# Nanobody substitutions against a PilZ surface

This site on the pilus assembly protein PilZ, from a Leptospiraceae bacterium, posed a problem of mixed chemistry. Its strands and loops placed hydrophobic side chains among amides, hydroxyls and charges of both signs. A binder had to cover the nonpolar patches while compensating the polar groups it cut off from water.

Target sequence: MENKRRYIRVRPHEWAPVEIQLNGVDFLDILYAEDISEGGARINVPHEFSGCTIDAAIDLVITLPEYRSFKARGRIRHVGNTRTAFGVEFISLEESSRQQLRGYVQEVHDSS

Starting nanobody (VHH): EVQLQASGGGLVQAGGSLRLSCAASRSLLSFFVMGWYRQAPGKQRELVASIFIDDLEFYPDSVKGRFAISRDNAENTVYLQMNSLKPEDTAVYYCNTRVRGGETFWGQGTQVTVSS

Structure prediction before any mutation:
Amino acid sequence: MENKRRYIRVRPHEWAPVEIQLNGVDFLDILYAEDISEGGARINVPHEFSGCTIDAAIDLVITLPEYRSFKARGRIRHVGNTRTAFGVEFISLEESSRQQLRGYVQEVHDSS
Amino acid sequence: EVQLQASGGGLVQAGGSLRLSCAASRSLLSFFVMGWYRQAPGKQRELVASIFIDDLEFYPDSVKGRFAISRDNAENTVYLQMNSLKPEDTAVYYCNTRVRGGETFWGQGTQVTVSS
Repeated sequence: MENKRRYIRVRPHEWAPVEIQLNGVDFLDILYAEDISEGGARINVPHEFSGCTIDAAIDLVITLPEYRSFKARGRIRHVGNTRTAFGVEFISLEESSRQQLRGYVQEVHDSS
Repeated sequence: EVQLQASGGGLVQAGGSLRLSCAASRSLLSFFVMGWYRQAPGKQRELVASIFIDDLEFYPDSVKGRFAISRDNAENTVYLQMNSLKPEDTAVYYCNTRVRGGETFWGQGTQVTVSS
């Protein structure tokens, strides 16, 4: 069976980035979301990385503009052709964090 | 400008403990997140602990349950308590801090060597 779920996906405003701190792979300290949804994010990487493996589980701390930081657990689903971005599907997210993310995504969507 | 001074490194036997300190030249309350990183020879720097201004703590699986980050706002100091140390924990340890949406400041490294 295939689980097909569609979430609104937004690009953070350039003046108000979404910041992401990663663990479990060879990444720099603070990264930025190219886009984000309730179900996942595409994360910009400032340099080539070698420790990012498709299907690897990673822990994330996500900081939305004007919101509190929250933890998420994700799984790497894509690595970009130029190795400057990768996609993560969220596999564990507390409900309060999900509500913040949903609110943020809706707010950015409505203002674009 | 922010100055960060990391200290407390040294040589310790496997199974031992060590506490690192990172003294900041300004109030820790001015930073959004503070962290400890390590870099072993020939490897990329990796995060080992972070603490956010709202006290959210974050650890990779490799150190979870063994390392604990904390802070003392009165002393403007961030700590890393490292327990059950393994030879694989041998590295130069760095602290950093960051303001929200802005600049990151790094301290000088302190060497931790864990002998078997």

Numbering runs sequentially along each chain and follows no antibody scheme. All structures and binding outcomes here came from computation, and none was measured. Each trial modified the best design so far, initially the starting nanobody, and was compared with it.

## Trial 1: F32L/E57I

In the binder, F32 of CDR1 rested against target T63, and E57 of CDR2 made a backbone hydrogen bond to target K71. Replacing them with leucine and isoleucine was computed to be unfavorable. The variant had no reliable placement on the target, and the effects of the two substitutions could not be separated.

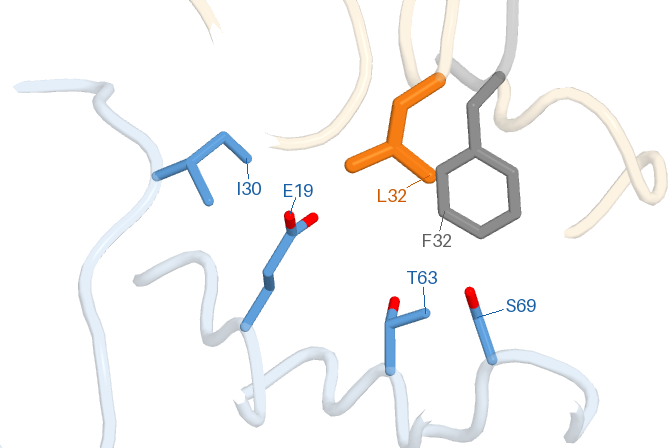
F32L with target E19, I30, T63 and S69; close-ups show the old side chain in gray, the new one in orange and target residues in blue. Dashes in these pictures mark polar contacts in a single prediction; a bond that most other predictions lack is treated as absent in the text.

## Trial 2: F52L

The ring of F52, in CDR2, lay against target Q21, V61 and S69. With leucine there, the modelled interaction got much weaker, and no dependable pose emerged. Leucine is also hydrophobic, so the loss may have come from giving up a broad, flat ring.

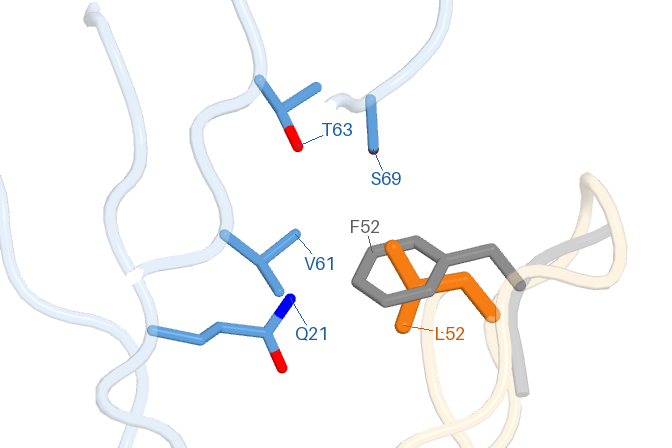
F52L with target Q21, V61, T63 and S69.

## Trial 3: F52N/E57D

This pair put asparagine in place of the F52 ring and shortened E57, whose backbone bonded to target K71. Predicted binding was about unchanged, and the starting design was retained.

The pose shifted, however. N52 hydrogen-bonded to target S69, as did binder D54, while D57 only grazed K71. Binder F32 gained target I30, and binder F58 left target D59 and V61 for G24. The salt bridge from binder R98 to target E19 disappeared. The new contacts apparently offset the lost ones.

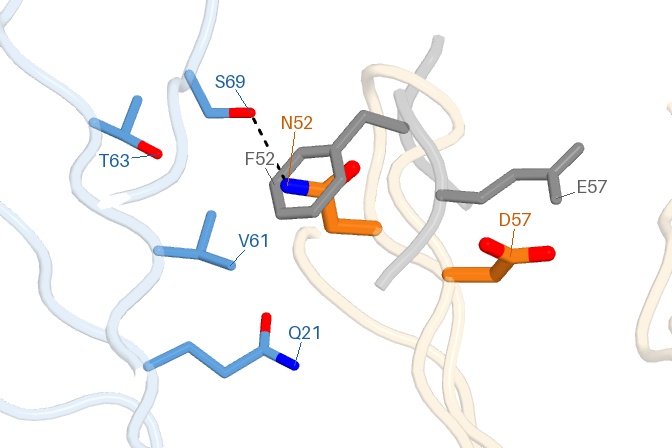
F52N/E57D with target Q21, V61, T63 and S69.

## Trial 4: F32D/Y59N

Aspartate replaced F32, which contacted target T63, and asparagine replaced the binder's Y59, a CDR2 residue that just brushed target N23. The result was a much poorer predicted binder, with an uncertain pose. Burying a carboxylate where a ring had been could be costly, though Y59N may also have contributed.

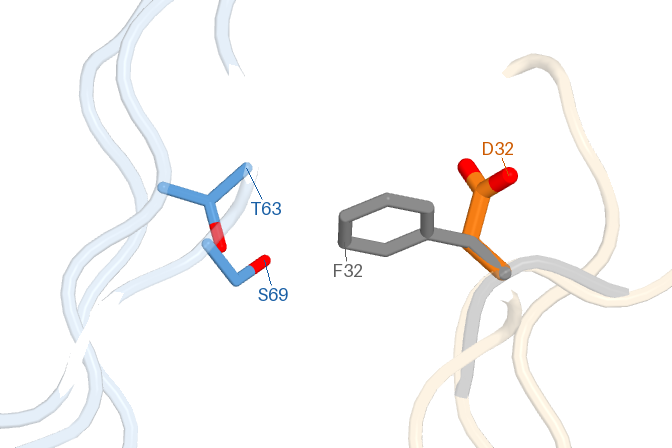
F32D, with the variant laid onto the earlier design's pose, near target T63 and S69.

## Trial 5: F52M

Methionine offered a flexible, nonpolar substitute for F52 against target Q21, V61 and S69. It was predicted to diminish binding sharply, and the complex could not be modelled with confidence. Together with leucine, this suggested that hydrophobicity alone could not hold the original pose.

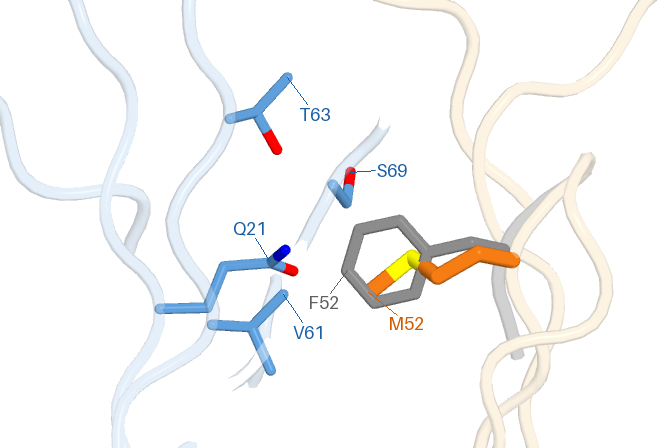
F52M with target Q21, V61, T63 and S69.

## Trial 6: R98H

R98, in CDR3, formed a salt bridge with target E19 and leaned on target I30. Histidine was computed to be highly favorable, and this variant became the best design so far.

H98 hydrogen-bonded to E19 and stayed against I30, while binder Q44 gained a hydrogen bond to target D26. A compact, largely uncharged side chain plausibly fitted beside the hydrophobic I30 better than a long, charged one.

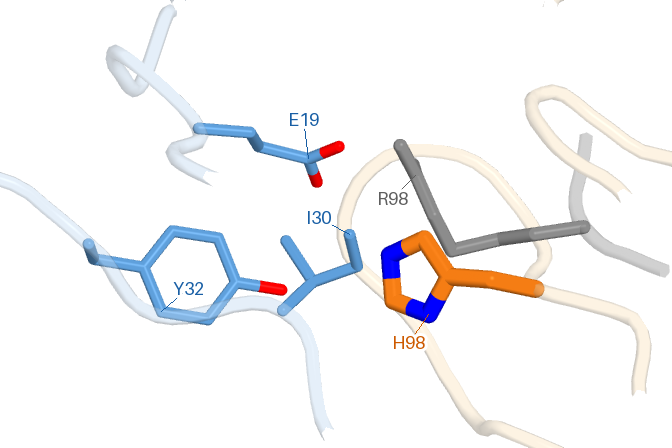
R98H with target E19, I30 and Y32.

## Trial 7: R100N

In the H98 design, R100 of CDR3 lay along target E19, formed a salt bridge with it and hydrogen-bonded to the backbone of target P17. The modelled interaction got far weaker with asparagine. N100 contacted only target Y67, and the bond between binder Q44 and target D26 was lost. Asparagine was probably too short to cover the surface arginine had reached.

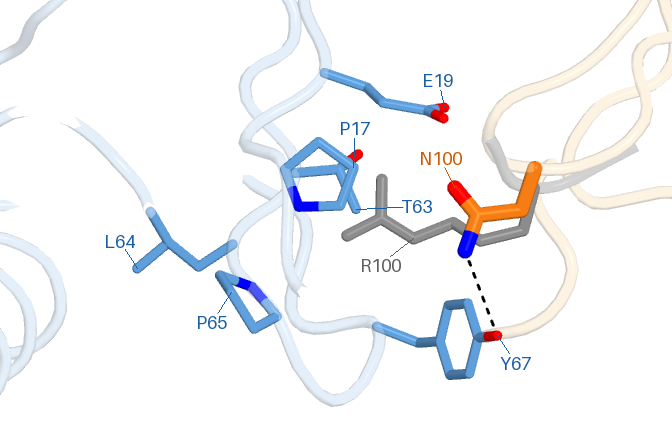
R100N with target P17, E19, T63 and Y67.

## Trial 8: F32L/H98R

Leucine replaced F32 at target T63, and arginine returned in place of H98, which contacted target E19 and I30. The combination was computed to be strongly unfavorable and gave no trustworthy pose. Undoing the histidine gain likely explained part of this. Still, the starting design had a defined pose with R98, so F32L was implicated too.

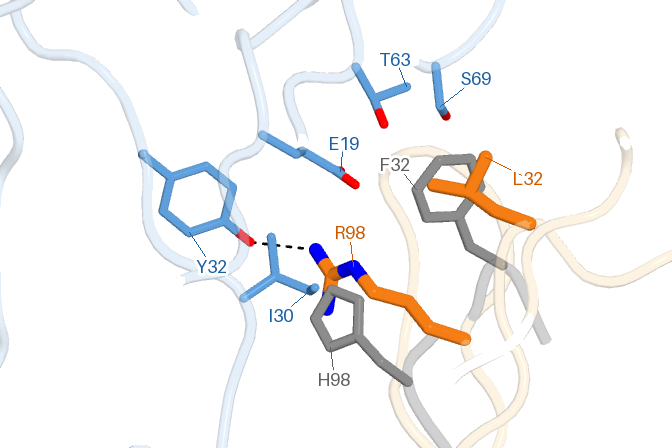
F32L/H98R with target E19, I30, Y32 and T63.

## Trial 9: E57I/F58Y

Isoleucine replaced E57, whose backbone bonded to target K71, and tyrosine replaced F58, a CDR2 ring lying over target N23, D59 and V61. This was a better predicted binder, and both substitutions were carried forward alongside H98.

I57 preserved the backbone bond, which needs no particular side chain. Y58 kept the ring contacts and added hydrogen bonds to N23 and D59, although binder Q44 lost its bond to target D26. A hydroxyl meeting an amide and a carboxylate was an attractive explanation, but this trial could not divide the credit.

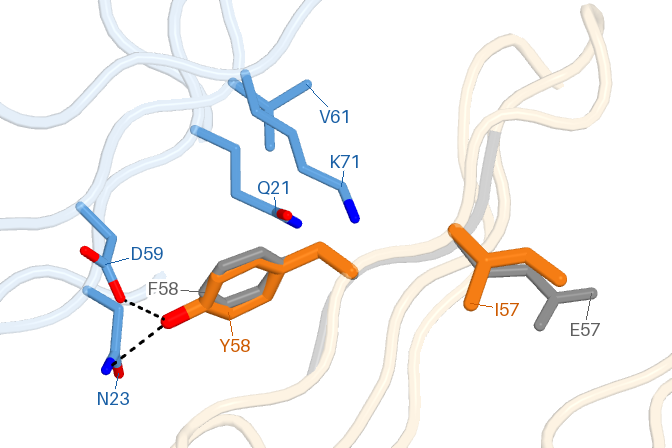
E57I/F58Y with target N23, D59, V61 and K71.

## Trial 10: Y58V

Y58 now both covered target N23, D59 and V61 and hydrogen-bonded to the first two. Valine was predicted to diminish binding greatly. V58 reached only N23, and binder L47 lost contact with target Q21. The small, branched side chain evidently could neither span the patch nor satisfy its polar groups.

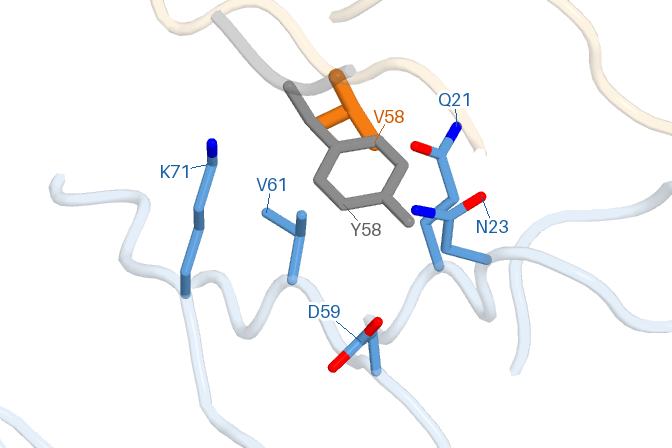
Y58V with target Q21, N23, D59 and V61.

## Trial 11: I57L/Y58F

Leucine took over from I57, backbone-bonded to target K71, while phenylalanine removed the Y58 hydroxyl that engaged target N23 and D59. The modelled interaction became much weaker. The backbone bond and the ring contacts survived, but the hydroxyl's hydrogen bonds were gone. That pointed to the hydroxyl as important, without excluding a cost from I57L.

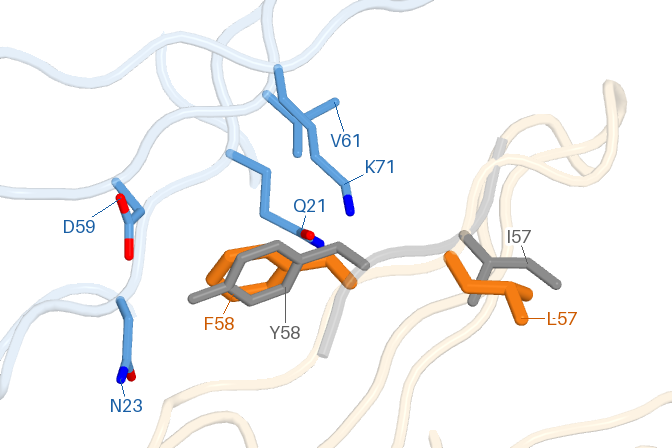
I57L/Y58F with target N23, D59, V61 and K71.

## Trial 12: R100Y

At this stage R100 contacted target E19 and T63, with a salt bridge to E19 and a hydrogen bond to the L64 backbone. Tyrosine was computed to be roughly neutral and was not adopted.

Y100 spread across target P17, E19, T63 and Y67 and bonded to the P17 backbone. Binder V33 lost target I30, and binder D54 lost its bond to the target S69 backbone. Given the asparagine result, reach and coverage seemed to matter more here than positive charge.

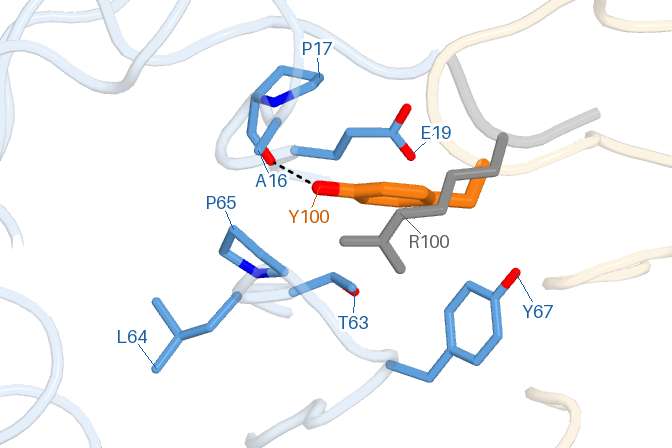
R100Y with target P17, E19, T63, L64 and Y67.

## Trial 13: D54N

D54, in CDR2, hydrogen-bonded to the backbone of target S69. Its amide counterpart, asparagine, made a poorer predicted binder. N54 had only glancing contact with target Y67 and S69, and binder L56 came away from target V61. A carboxylate is the stronger hydrogen-bond acceptor and may also have benefited from the nearby target R68.

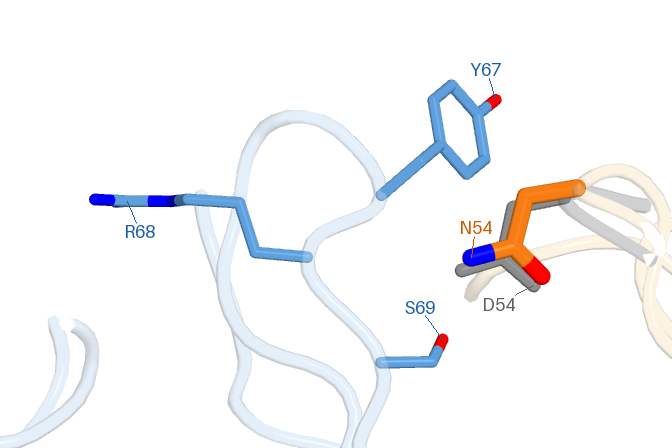
D54N with target Y67, R68 and S69.

## Trial 14: S50A

The CDR2 residue S50 hydrogen-bonded to target Q21. Alanine, which lacks only the hydroxyl, was computed to be very unfavorable, and the binder's placement became uncertain. Q21 sat against nonpolar binder residues, so its amide may have depended on serine for a polar partner.

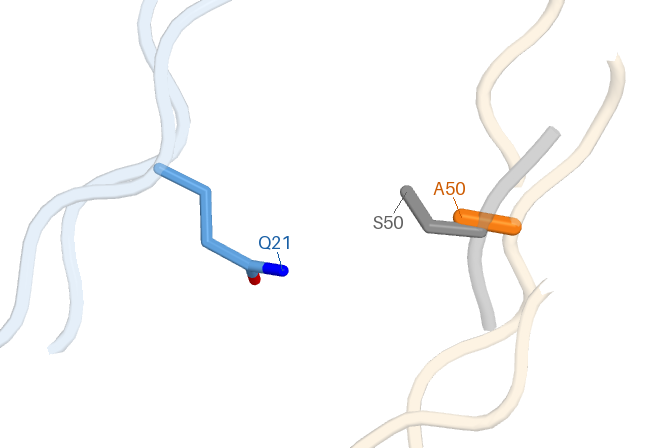
S50A with target Q21.

## Trial 15: G101L

G101, in CDR3, made a backbone hydrogen bond to target E19. With leucine, the modelled interaction was about as strong as before, and glycine stayed. L101 kept the bond and added contact with target P17. There was apparently room for a side chain, but the contacts did not explain why it brought no gain.

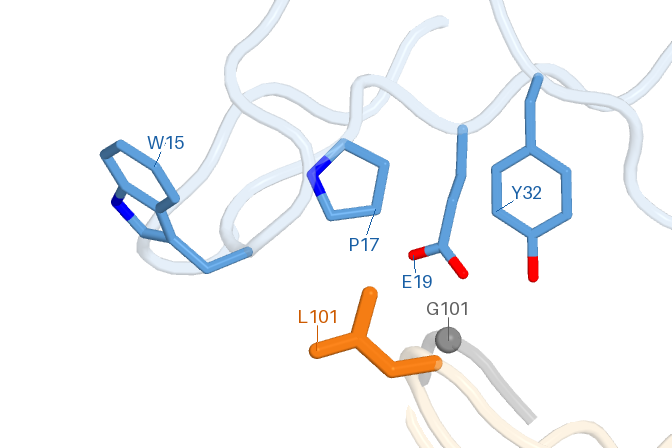
G101L with target W15, P17, E19 and Y32.

## Trial 16: F52R/D54K

Positive charges replaced both F52, against target Q21, V61 and S69, and D54, bonded to the S69 backbone. The pair was predicted to diminish binding severely, and no credible pose was found. Charge over target V61 and repulsion from target R68 were both plausible causes, and neither substitution was tested alone.

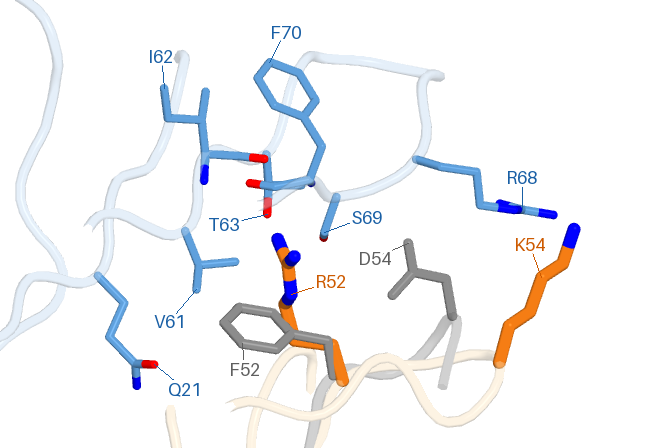
F52R/D54K, with the variant laid onto the earlier design's pose, near target Q21, V61, R68 and S69.

## Trial 17: Y58H

Histidine offered a smaller polar ring in place of Y58, which covered target V61 and bonded to target N23 and D59. It yielded a far poorer predicted binder. H58 still touched D59 and V61, but the hydrogen bonds vanished, and binder D61 came close to the like-charged target D59. Histidine probably lacked the reach of tyrosine's hydroxyl.

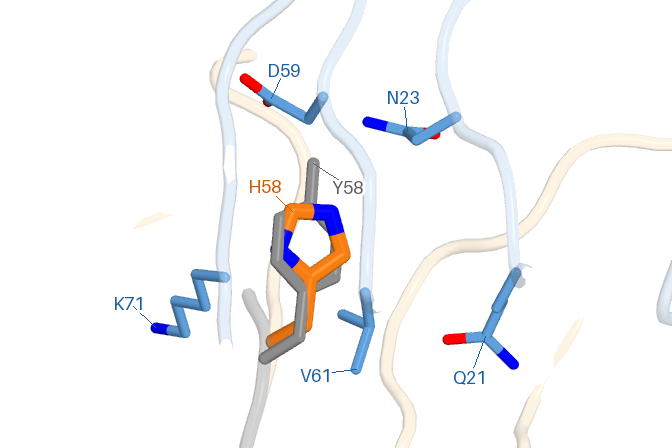
Y58H with target N23, D59 and V61.

## Trial 18: H98I/G102K

Isoleucine replaced H98, which by now contacted only target I30, and lysine replaced G102, a CDR3 residue at the fringe of target E19 and Y32. The pair was predicted to boost binding, and both substitutions were kept.

I98 remained against I30, whereas K102 made no persistent target contact. Binder F32 gained I30, and binder D54 added hydrogen bonds to target R68, through the backbone, and to S69. Binder G101 lost its backbone bond to E19. Pairing two isoleucines may have improved the nonpolar fit, but an indirect effect of K102 could not be excluded.

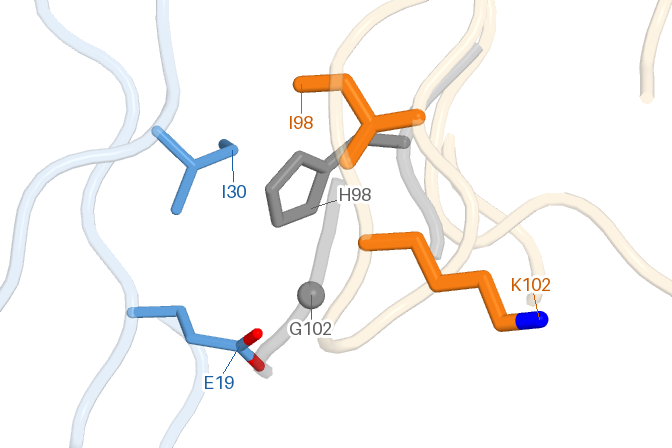
H98I/G102K with target E19 and I30.

## What the target wanted from a binder

The best design overall came from trial 18 and carried E57I/F58Y/R98I/G102K relative to the start. It was a far better predicted binder than the starting nanobody, with a confidently modelled interface.

Final sequence: EVQLQASGGGLVQAGGSLRLSCAASRSLLSFFVMGWYRQAPGKQRELVASIFIDDLIYYPDSVKGRFAISRDNAENTVYLQMNSLKPEDTAVYYCNTIVRGKETFWGQGTQVTVSS

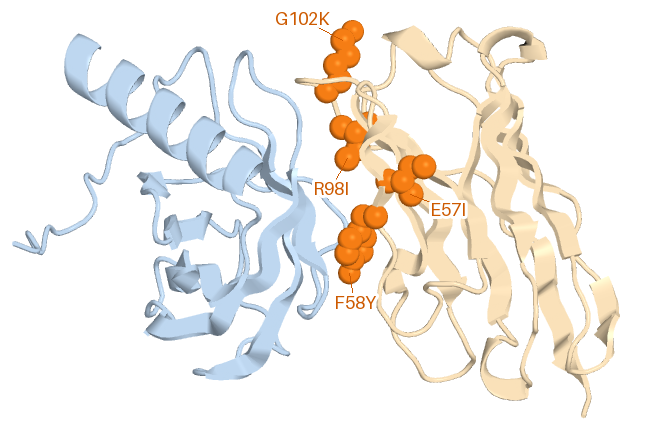
The final complex, with the target in pale blue, the binder in pale orange and side chains that differ from the start as orange spheres.

The predictions favored a CDR2 that combined rings with precisely placed polar groups. Tyrosine at 58 covered target V61 and bonded to N23 and D59, serine at 50 satisfied target Q21, and aspartate at 54 engaged the target's R68 and S69 loop. Phenylalanine at 52 was preferred over Q21 and V61, and the only tolerated replacement, asparagine with E57D, came with a shifted pose.

Around target I30, the predictions favored phenylalanine at 32 and a compact, uncharged residue at 98. Position 100 called for a large side chain reaching target E19, either arginine or tyrosine, while 101 tolerated leucine. Binder L56 and the framework residues Y37, R45, L47 and W106 also contacted the target but were never varied, and the individual value of I57 and K102 remained unknown.

The predictions argued against aliphatic replacements for the rings at 32, 52 and 58, removal of the hydroxyls at 50 and 58, loss of the carboxylate at 54, a return to arginine at 98, and a short side chain at 100.